# Antibody swaps at the surface of a Pseudomonas lysozyme

The antibody Fv studied here covers a mixed surface on lysozyme from the Pseudomonas syringae group: a hydrophobic patch between strand and helix, a helical turn with exposed backbone, and loops bearing arginines. All structures and effects on binding are computed rather than measured, and may be mistaken.

Target sequence: MSTIKKGIDLSHFQGDIDFKKVFEAGIEYAFIKTTEGATVQDNKYTTYRTDARAVGIKTGAYHYFRALSSSPEAQRDNIVSTLTAAGFDASTEFFCNRCGARG

Starting Fv: VH: QVQLVQSGGGVVQPRRSLRLSCAASGFDLLVYDMHWVRQAPGKGLEWVAVILQFSTNAYYADSVKGRFTVSRDNSKNTLYLQMNSLRAEDTSVYYCARDNRGIVYSPNPEPFLSTWGQGTLVTVSS VL: QPVLTQPPSASGSPGQRVTISCSGSSSYFADLPVNWYQQLPGTAPKLLIYSNDKRASGVPDRFSGSKSGTSASLAISGLQSEDEAVYYCAALDEHPTPTTVFGGGTKLTVL

Predicted starting complex, target first:
Amino acid sequence: MSTIKKGIDLSHFQGDIDFKKVFEAGIEYAFIKTTEGATVQDNKYTTYRTDARAVGIKTGAYHYFRALSSSPEAQRDNIVSTLTAAGFDASTEFFCNRCGARG
Amino acid sequence: QVQLVQSGGGVVQPRRSLRLSCAASGFDLLVYDMHWVRQAPGKGLEWVAVILQFSTNAYYADSVKGRFTVSRDNSKNTLYLQMNSLRAEDTSVYYCARDNRGIVYSPNPEPFLSTWGQGTLVTVSS
Amino acid sequence: QPVLTQPPSASGSPGQRVTISCSGSSSYFADLPVNWYQQLPGTAPKLLIYSNDKRASGVPDRFSGSKSGTSASLAISGLQSEDEAVYYCAALDEHPTPTTVFGGGTKLTVL
């Protein structure tokens, strides 16, 4: 099934973002990095999530997988604990296994 | 229809400054990551910098950090590379390029560095 | 940042198949998607292959890409005289910051 929507992938590398401009450009989804590997949390996840939703952009999360530095299980634990702490709601938000726009 | 037209090159002395321009048509520069890539005469491609979509944040190759600055002027739809403290090894053809990744959500990945400007020669000589 | 190593040159006769390799200096390269670019003399580079094995729009299917571990390959079948160019691999990396790395380029001569 093909769902062609305008979305962006975000992480702390973007720094400050004016989400009104993102919305005005026709972007409907923002997939925001939450975690990387077993130990890293992206420090912009909560801020971007709040700001994107405030202008009507739907949000999701993605994890940057580190194949050589830690087990899949340890990385999953990092994802789950981080999403739980942030109040991620799978009924209204998405998790993207294949996102990772910057690399 | 999508086009990048470059200008601003030339011959400059070492330790001087120069600003390159990359004017976009057919798309809004704010929406895409924009890159600078250079090529010294007779040599290969060297990545220089990127400015990220919807952001003023830019990242640089170690060889140019602290000397080069990338910016956008959204009202002119133009990308700039400000090159300060120029050195002989900065002599190159400079290209701007558009990165298509991350703008369209679909099951297929999008290419990066898919649209390139024509290149602008910068010669740094004493 | 990985160093991408390509042979400096390659050659083939019309109709032959040629492969050009691109090796990453670290095991981390296995996680990075690879692009291939063609540069004809005096022109800007042109994207051929992205995401390891996807052809860019308008690129003939005699160009193909593959990647296994720390090695990527560009293959050109049915070699033609207009394929004479320099070919670059490239990879995008986010660690520690967003950067792009190019290989040194391979000059392909069509005999």

H: and L: mark the binder's heavy and light chains, numbered sequentially rather than by an antibody scheme. Unprefixed residues belong to the target.

At the start, CDR-H2 places H:Phe54 against Ile8, Val22, Ala25 and Ile27, while H:Ser55, H:Asn57 and H:Tyr59 hydrogen-bond to the backbone of the Phe13–Gln14 turn. H:Asp33 forms a salt bridge with Arg102, and L:Tyr28 rests against Arg66.

## H:Y105D

H:Y105D leaves computed binding about where it starts. Both tyrosine and aspartate only graze Ile4 and Lys5 from this CDR-H3 position, and the added negative charge finds no salt bridge.

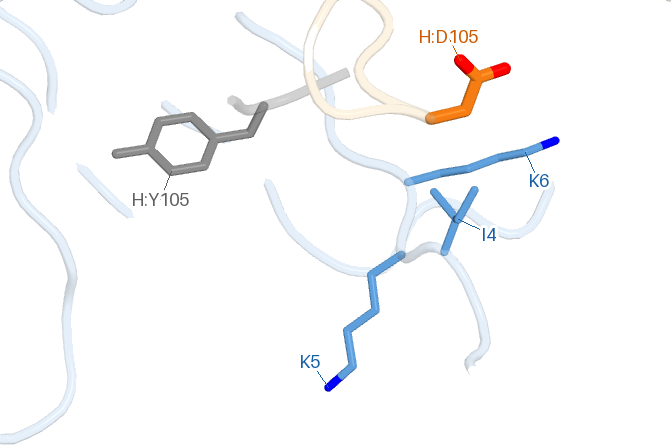
H:Y105D near Ile4, Lys5 and Lys6, with the old side chain in gray overlaid on the new pose, the new one in orange and target residues in blue. These views use one predicted model apiece and draw its polar contacts as dashes; the text goes by what most predictions agree on, which may be fewer bonds.

## H:N57R + L:Y28M

H:N57R + L:Y28M is expected to reduce affinity. H:Arg57 loses the asparagine's hydrogen bond to the Phe13 backbone and its packing against Gln14. In CDR-L1, methionine scarcely reaches Arg66, where the tyrosine rests. Either loss could be responsible, and the starting design stays.

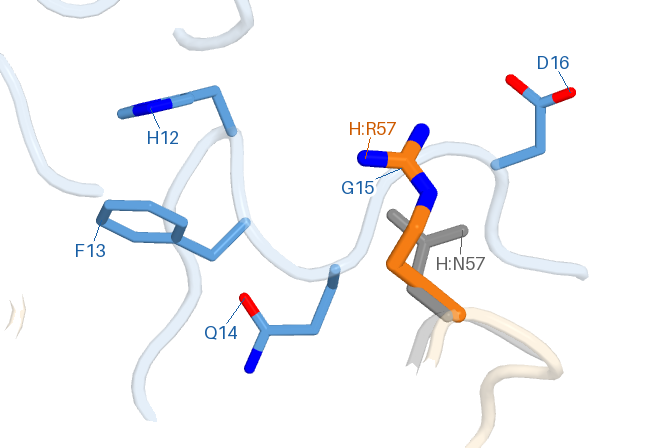
H:N57R beside His12, Phe13, Gln14 and Gly15.

## H:Q53N + H:V104S

The calculation favors H:Q53N + H:V104S, making this the best design so far. The shorter amide of H:Asn53 leaves Ile8 and Arg102 to hydrogen-bond with Gln14. H:Ser104, like the valine, only skims the region around Gly7. Elsewhere, H:Asn57 gains a bond to the Gln14 backbone. Better anchoring of that turn may help, though neither swap is tested alone.

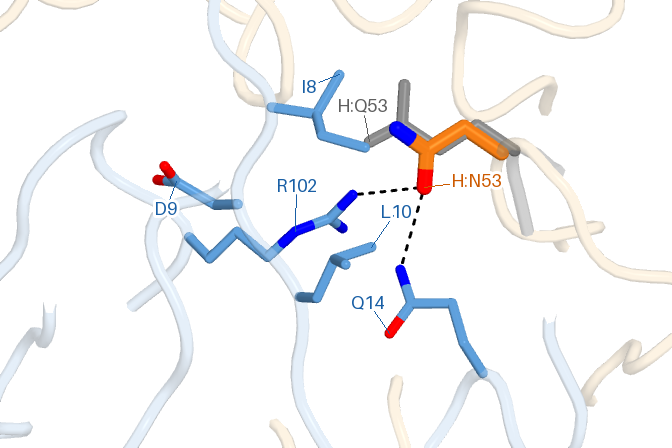
H:Q53N among Ile8, Asp9, Gln14 and Arg102.

## H:S104Q

With H:S104Q, expected affinity is essentially unchanged, so serine stays. Glutamine lies against Gly7 and Phe31 and pairs backbones with Gly7. The loss of contacts from H:Arg101 to Ala101 and from L:Asp31 to Arg98 may offset these gains.

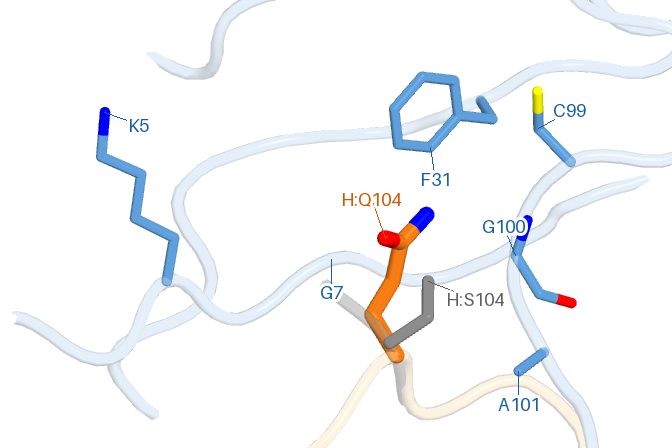
H:S104Q near Gly7, Phe31 and Cys99.

## H:Y59R

Computed binding goes down with H:Y59R. The CDR-H2 tyrosine both leans on Phe13 and hydrogen-bonds to its backbone, whereas arginine hardly meets it. L:Glu94 also loses contact with Phe13. Despite new bonds elsewhere, this site appears better served by a ring with a polar tip than by a flexible cation.

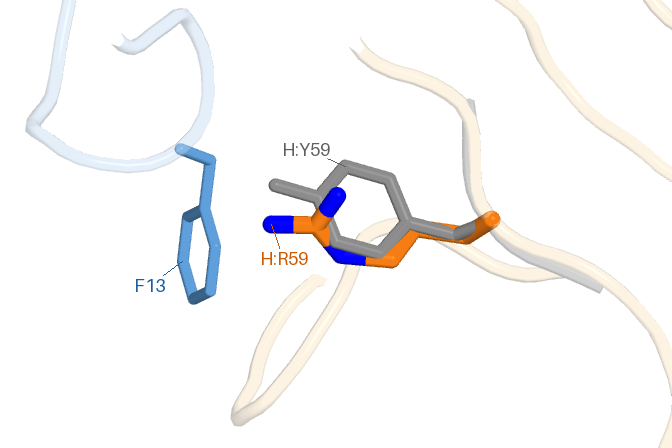
H:Y59R beside Phe13.

## H:F54L + H:G102L

H:F54L + H:G102L is strongly disfavored by the calculation. H:Leu54 keeps Ile8 and Val22 and reaches Ile17, but gives up Ala25 and Ile27. H:Leu102 presses against Ile8, which the glycine only brushes, and the pose shifts. Poorer filling of the hydrophobic patch and added bulk in CDR-H3 are both plausible causes.

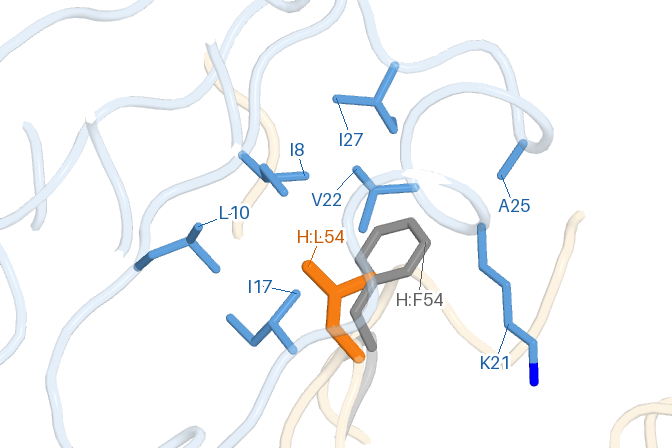
H:F54L among Ile8, Ile17, Val22, Ala25 and Ile27.

## H:S104R

H:S104R makes little difference to computed binding and is not kept. Unlike the loosely placed serine, arginine forms a salt bridge with Asp9, contacts Phe31 and Cys99, and bonds through its backbone to Gly7. The richer contacts do not explain the flat result, although stripping water from charged groups may cancel their benefit.

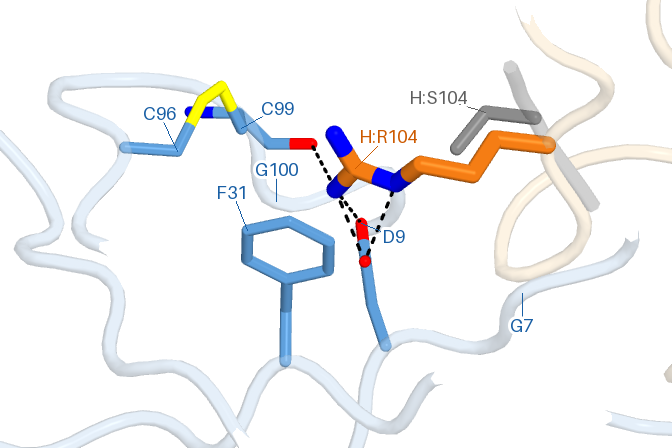
H:S104R near Gly7, Asp9, Phe31 and Cys99.

## H:S55R + L:S27R

Computed binding drops sharply with H:S55R + L:S27R. The design has no reliably predicted pose, so its new contacts are unknown. Beforehand, H:Ser55 fits against Gln14 and bonds to its backbone, while L:Ser27 merely grazes Leu68. Crowding at Gln14 is a reasonable guess, but the swaps are not separated.

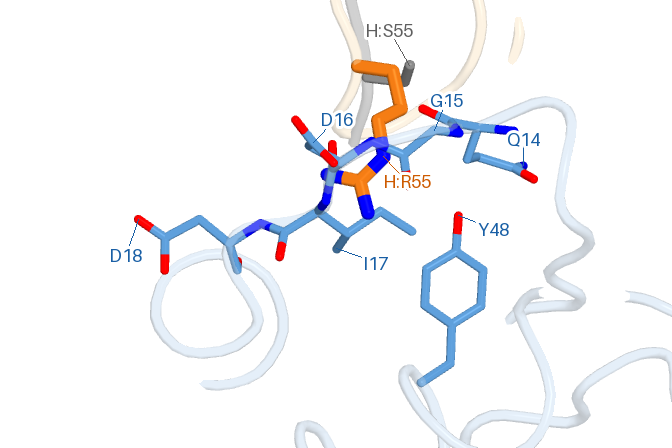
H:S55R overlaid on the earlier design's pose, near Gln14, Gly15 and Asp16.

## H:P111D

H:P111D is expected to enhance affinity and joins the best design so far. Proline makes no lasting target contact from this CDR-H3 position, whereas aspartate forms a salt bridge with Lys6. H:Tyr32 also gains a hydrogen bond to Lys6, and H:Gly102 and H:Ser104 gain bonds to Asp9. The charge pair, perhaps helped by release of proline's backbone constraint, seems to settle the loop along the target strand.

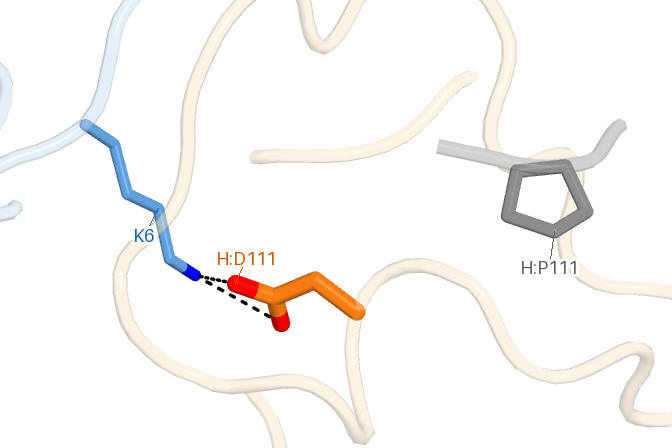
H:P111D beside Lys6, with the old binder overlaid on the new pose.

## H:S55F + L:P98S

The calculation heavily disfavors H:S55F + L:P98S and cannot place the binder with confidence. The swaps remove the serine that bonds to the Gln14 backbone and the CDR-L3 proline that rests on Phe13. Phenylalanine has no hydroxyl and serine offers little nonpolar surface, so either could disrupt recognition of this turn.

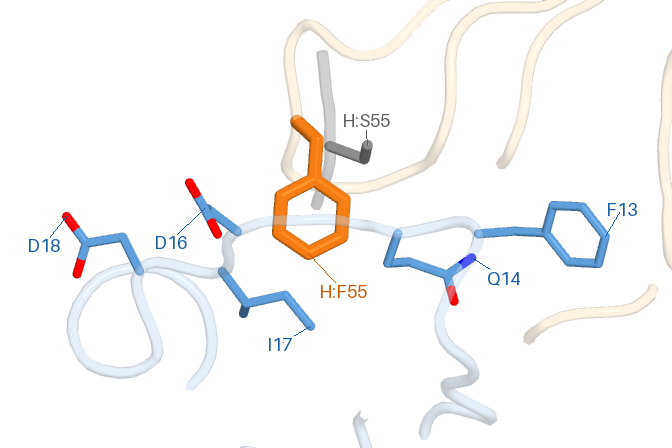
H:S55F near Phe13, Gln14, Asp16 and Ile17.

## H:N53H + H:R101Q

Computed binding goes up with H:N53H + H:R101Q, and both swaps carry forward. H:His53 retains the hydrogen bond to Gln14, also engages it through its own backbone, contacts Ile8 and bonds to the Asp9 backbone. H:Gln101 gives up the arginine's contact with Arg102, and the H:Asp33–Arg102 salt bridge and H:Tyr32–Lys6 bond disappear. The gain could come from histidine's flat, polar ring linking strand and turn, from separating like-charged arginines, or from both.

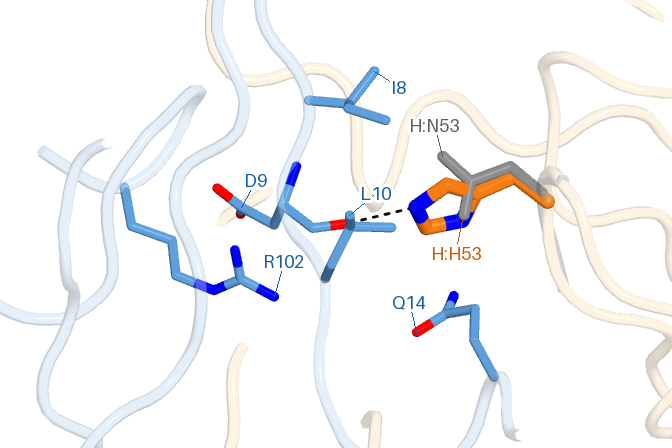
H:N53H among Ile8, Asp9, Gln14 and Arg102.

## H:H53Q + L:D31G

H:H53Q + L:D31G is expected to reduce affinity greatly. H:Gln53 returns to Ile8 and Arg102, abandoning the bonds to Asp9 and Gln14. In CDR-L1, L:Asp31 forms a salt bridge with Arg66 and hydrogen bonds with Tyr64, Ala67 and Arg98, none of which glycine maintains. Disturbing polar networks on both chains probably accounts for the size of the drop.

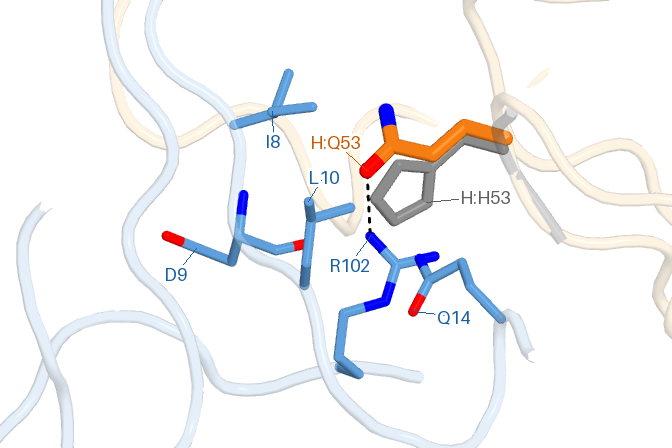
H:H53Q with Ile8, Asp9, Gln14 and Arg102.

## H:H53N + H:S104V

Against the best design so far, H:H53N + H:S104V is disfavored by the calculation. H:Asn53 holds only Gln14. By this stage H:Ser104 hydrogen-bonds to Asp9 and to the backbone of Ile8 and Asp9. Valine keeps the backbone pairing with Gly7 and still packs here, but lacks the hydroxyl for those bonds. Both swaps may therefore loosen the hold on this strand.

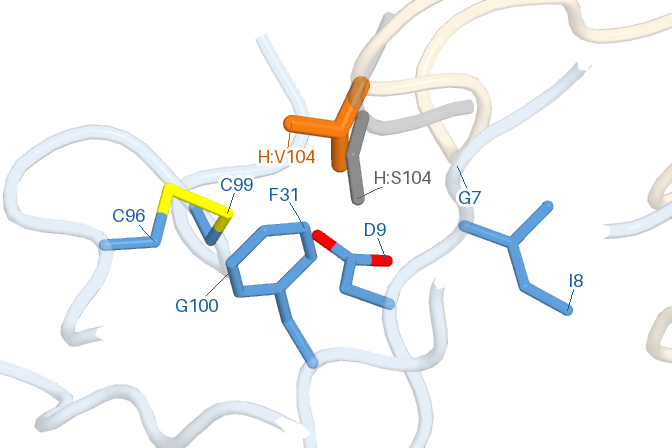
H:S104V near Gly7, Ile8, Asp9 and Phe31.

## H:F54V + H:S104Y

H:F54V + H:S104Y lowers computed binding. The smaller H:Val54 reaches Ile8 and Val22 but not Ala25 or Ile27. H:Tyr104 adds contact with Gly100 while losing serine's bonds to Ile8 and Asp9, and the H:Asp111–Lys6 salt bridge also breaks. New contacts around Ile4, Lys5 and Ile27 apparently do not compensate, and either swap may contribute.

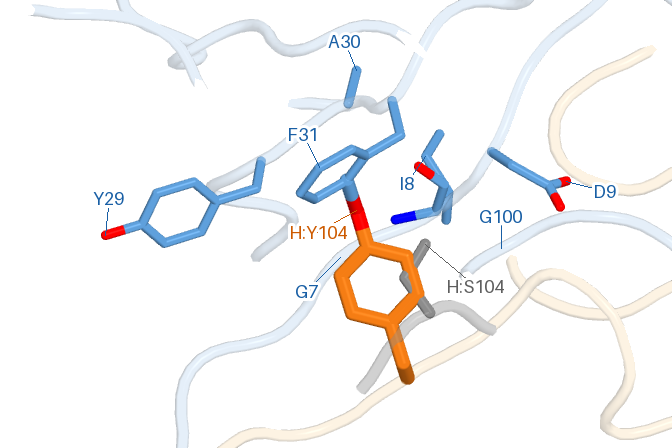
H:S104Y among Gly7, Ile8, Asp9, Phe31 and Gly100.

## H:Y32L + H:S55G

A large fall in expected affinity follows H:Y32L + H:S55G, and no dependable pose emerges. H:Tyr32 in CDR-H1 only brushes Lys6 beforehand, so losing the H:Ser55 bond to Gln14 is the more obvious suspect, though unproven. Glycine adds no bulk, which suggests that crowding alone cannot explain all the designs that replace this serine.

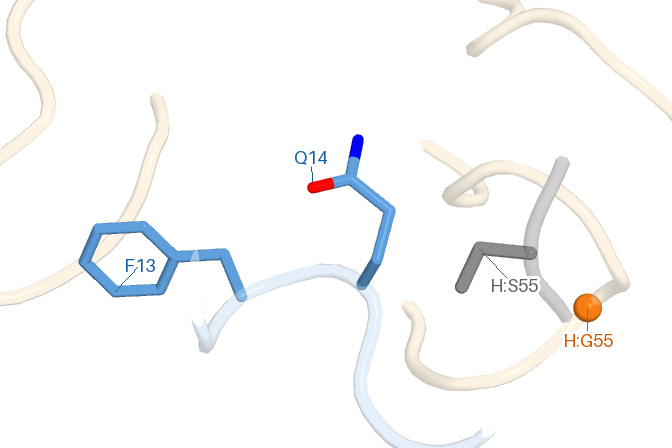
H:S55G overlaid on the earlier design's pose, beside Phe13 and Gln14.

## H:Q53H + H:R101Q + H:V104S + H:P111D

The best design overall comes from the H:N53H + H:R101Q step and retains H:V104S and H:P111D. The calculation favors it over the start by a wide margin, and its interface is confidently predicted.

Final Fv: VH: QVQLVQSGGGVVQPRRSLRLSCAASGFDLLVYDMHWVRQAPGKGLEWVAVILHFSTNAYYADSVKGRFTVSRDNSKNTLYLQMNSLRAEDTSVYYCARDNQGISYSPNPEDFLSTWGQGTLVTVSS VL: QPVLTQPPSASGSPGQRVTISCSGSSSYFADLPVNWYQQLPGTAPKLLIYSNDKRASGVPDRFSGSKSGTSASLAISGLQSEDEAVYYCAALDEHPTPTTVFGGGTKLTVL

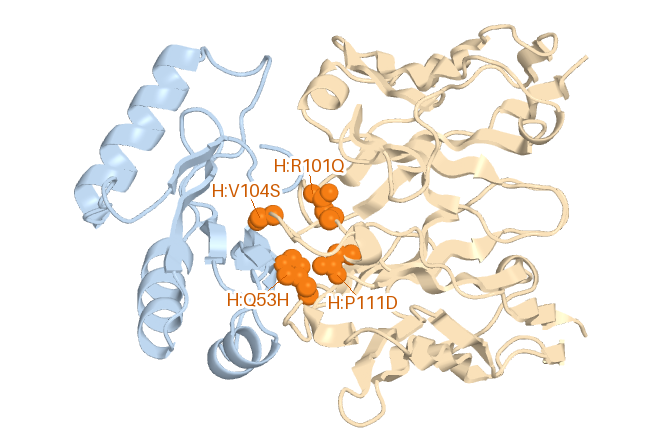
The whole final complex, with the target in pale blue, the binder in pale orange and side chains that differ from the start as orange spheres.

The predictions favor a binder that hydrogen-bonds along the Lys6–Asp9 strand. H:Gly102, H:Ser104 and H:Tyr105 pair with its backbone, and the acidic H:Asp111 meets Lys6, the only gain traced to a single swap. Histidine at H:53, favored together with neutral glutamine at H:101, links this strand to Gln14. A small hydroxyl side chain suffices at H:104, where glutamine and arginine add contacts to an earlier design without raising computed binding.

On the neighboring surface, the favored designs keep a broad aromatic ring at H:54 for the hydrophobic patch, tyrosine at H:59 for Phe13, and the short polar H:Ser55 and H:Asn57 for the turn's backbone. On the light chain, aromatic L:Tyr28 and acidic L:Asp31 hold Arg66.

The predictions argue directly against arginine at H:59. With less certainty, because those swaps come in pairs, they also discourage shrinking H:Phe54, replacing H:Ser55 or H:Asn57, enlarging H:Gly102 and removing L:Asp31.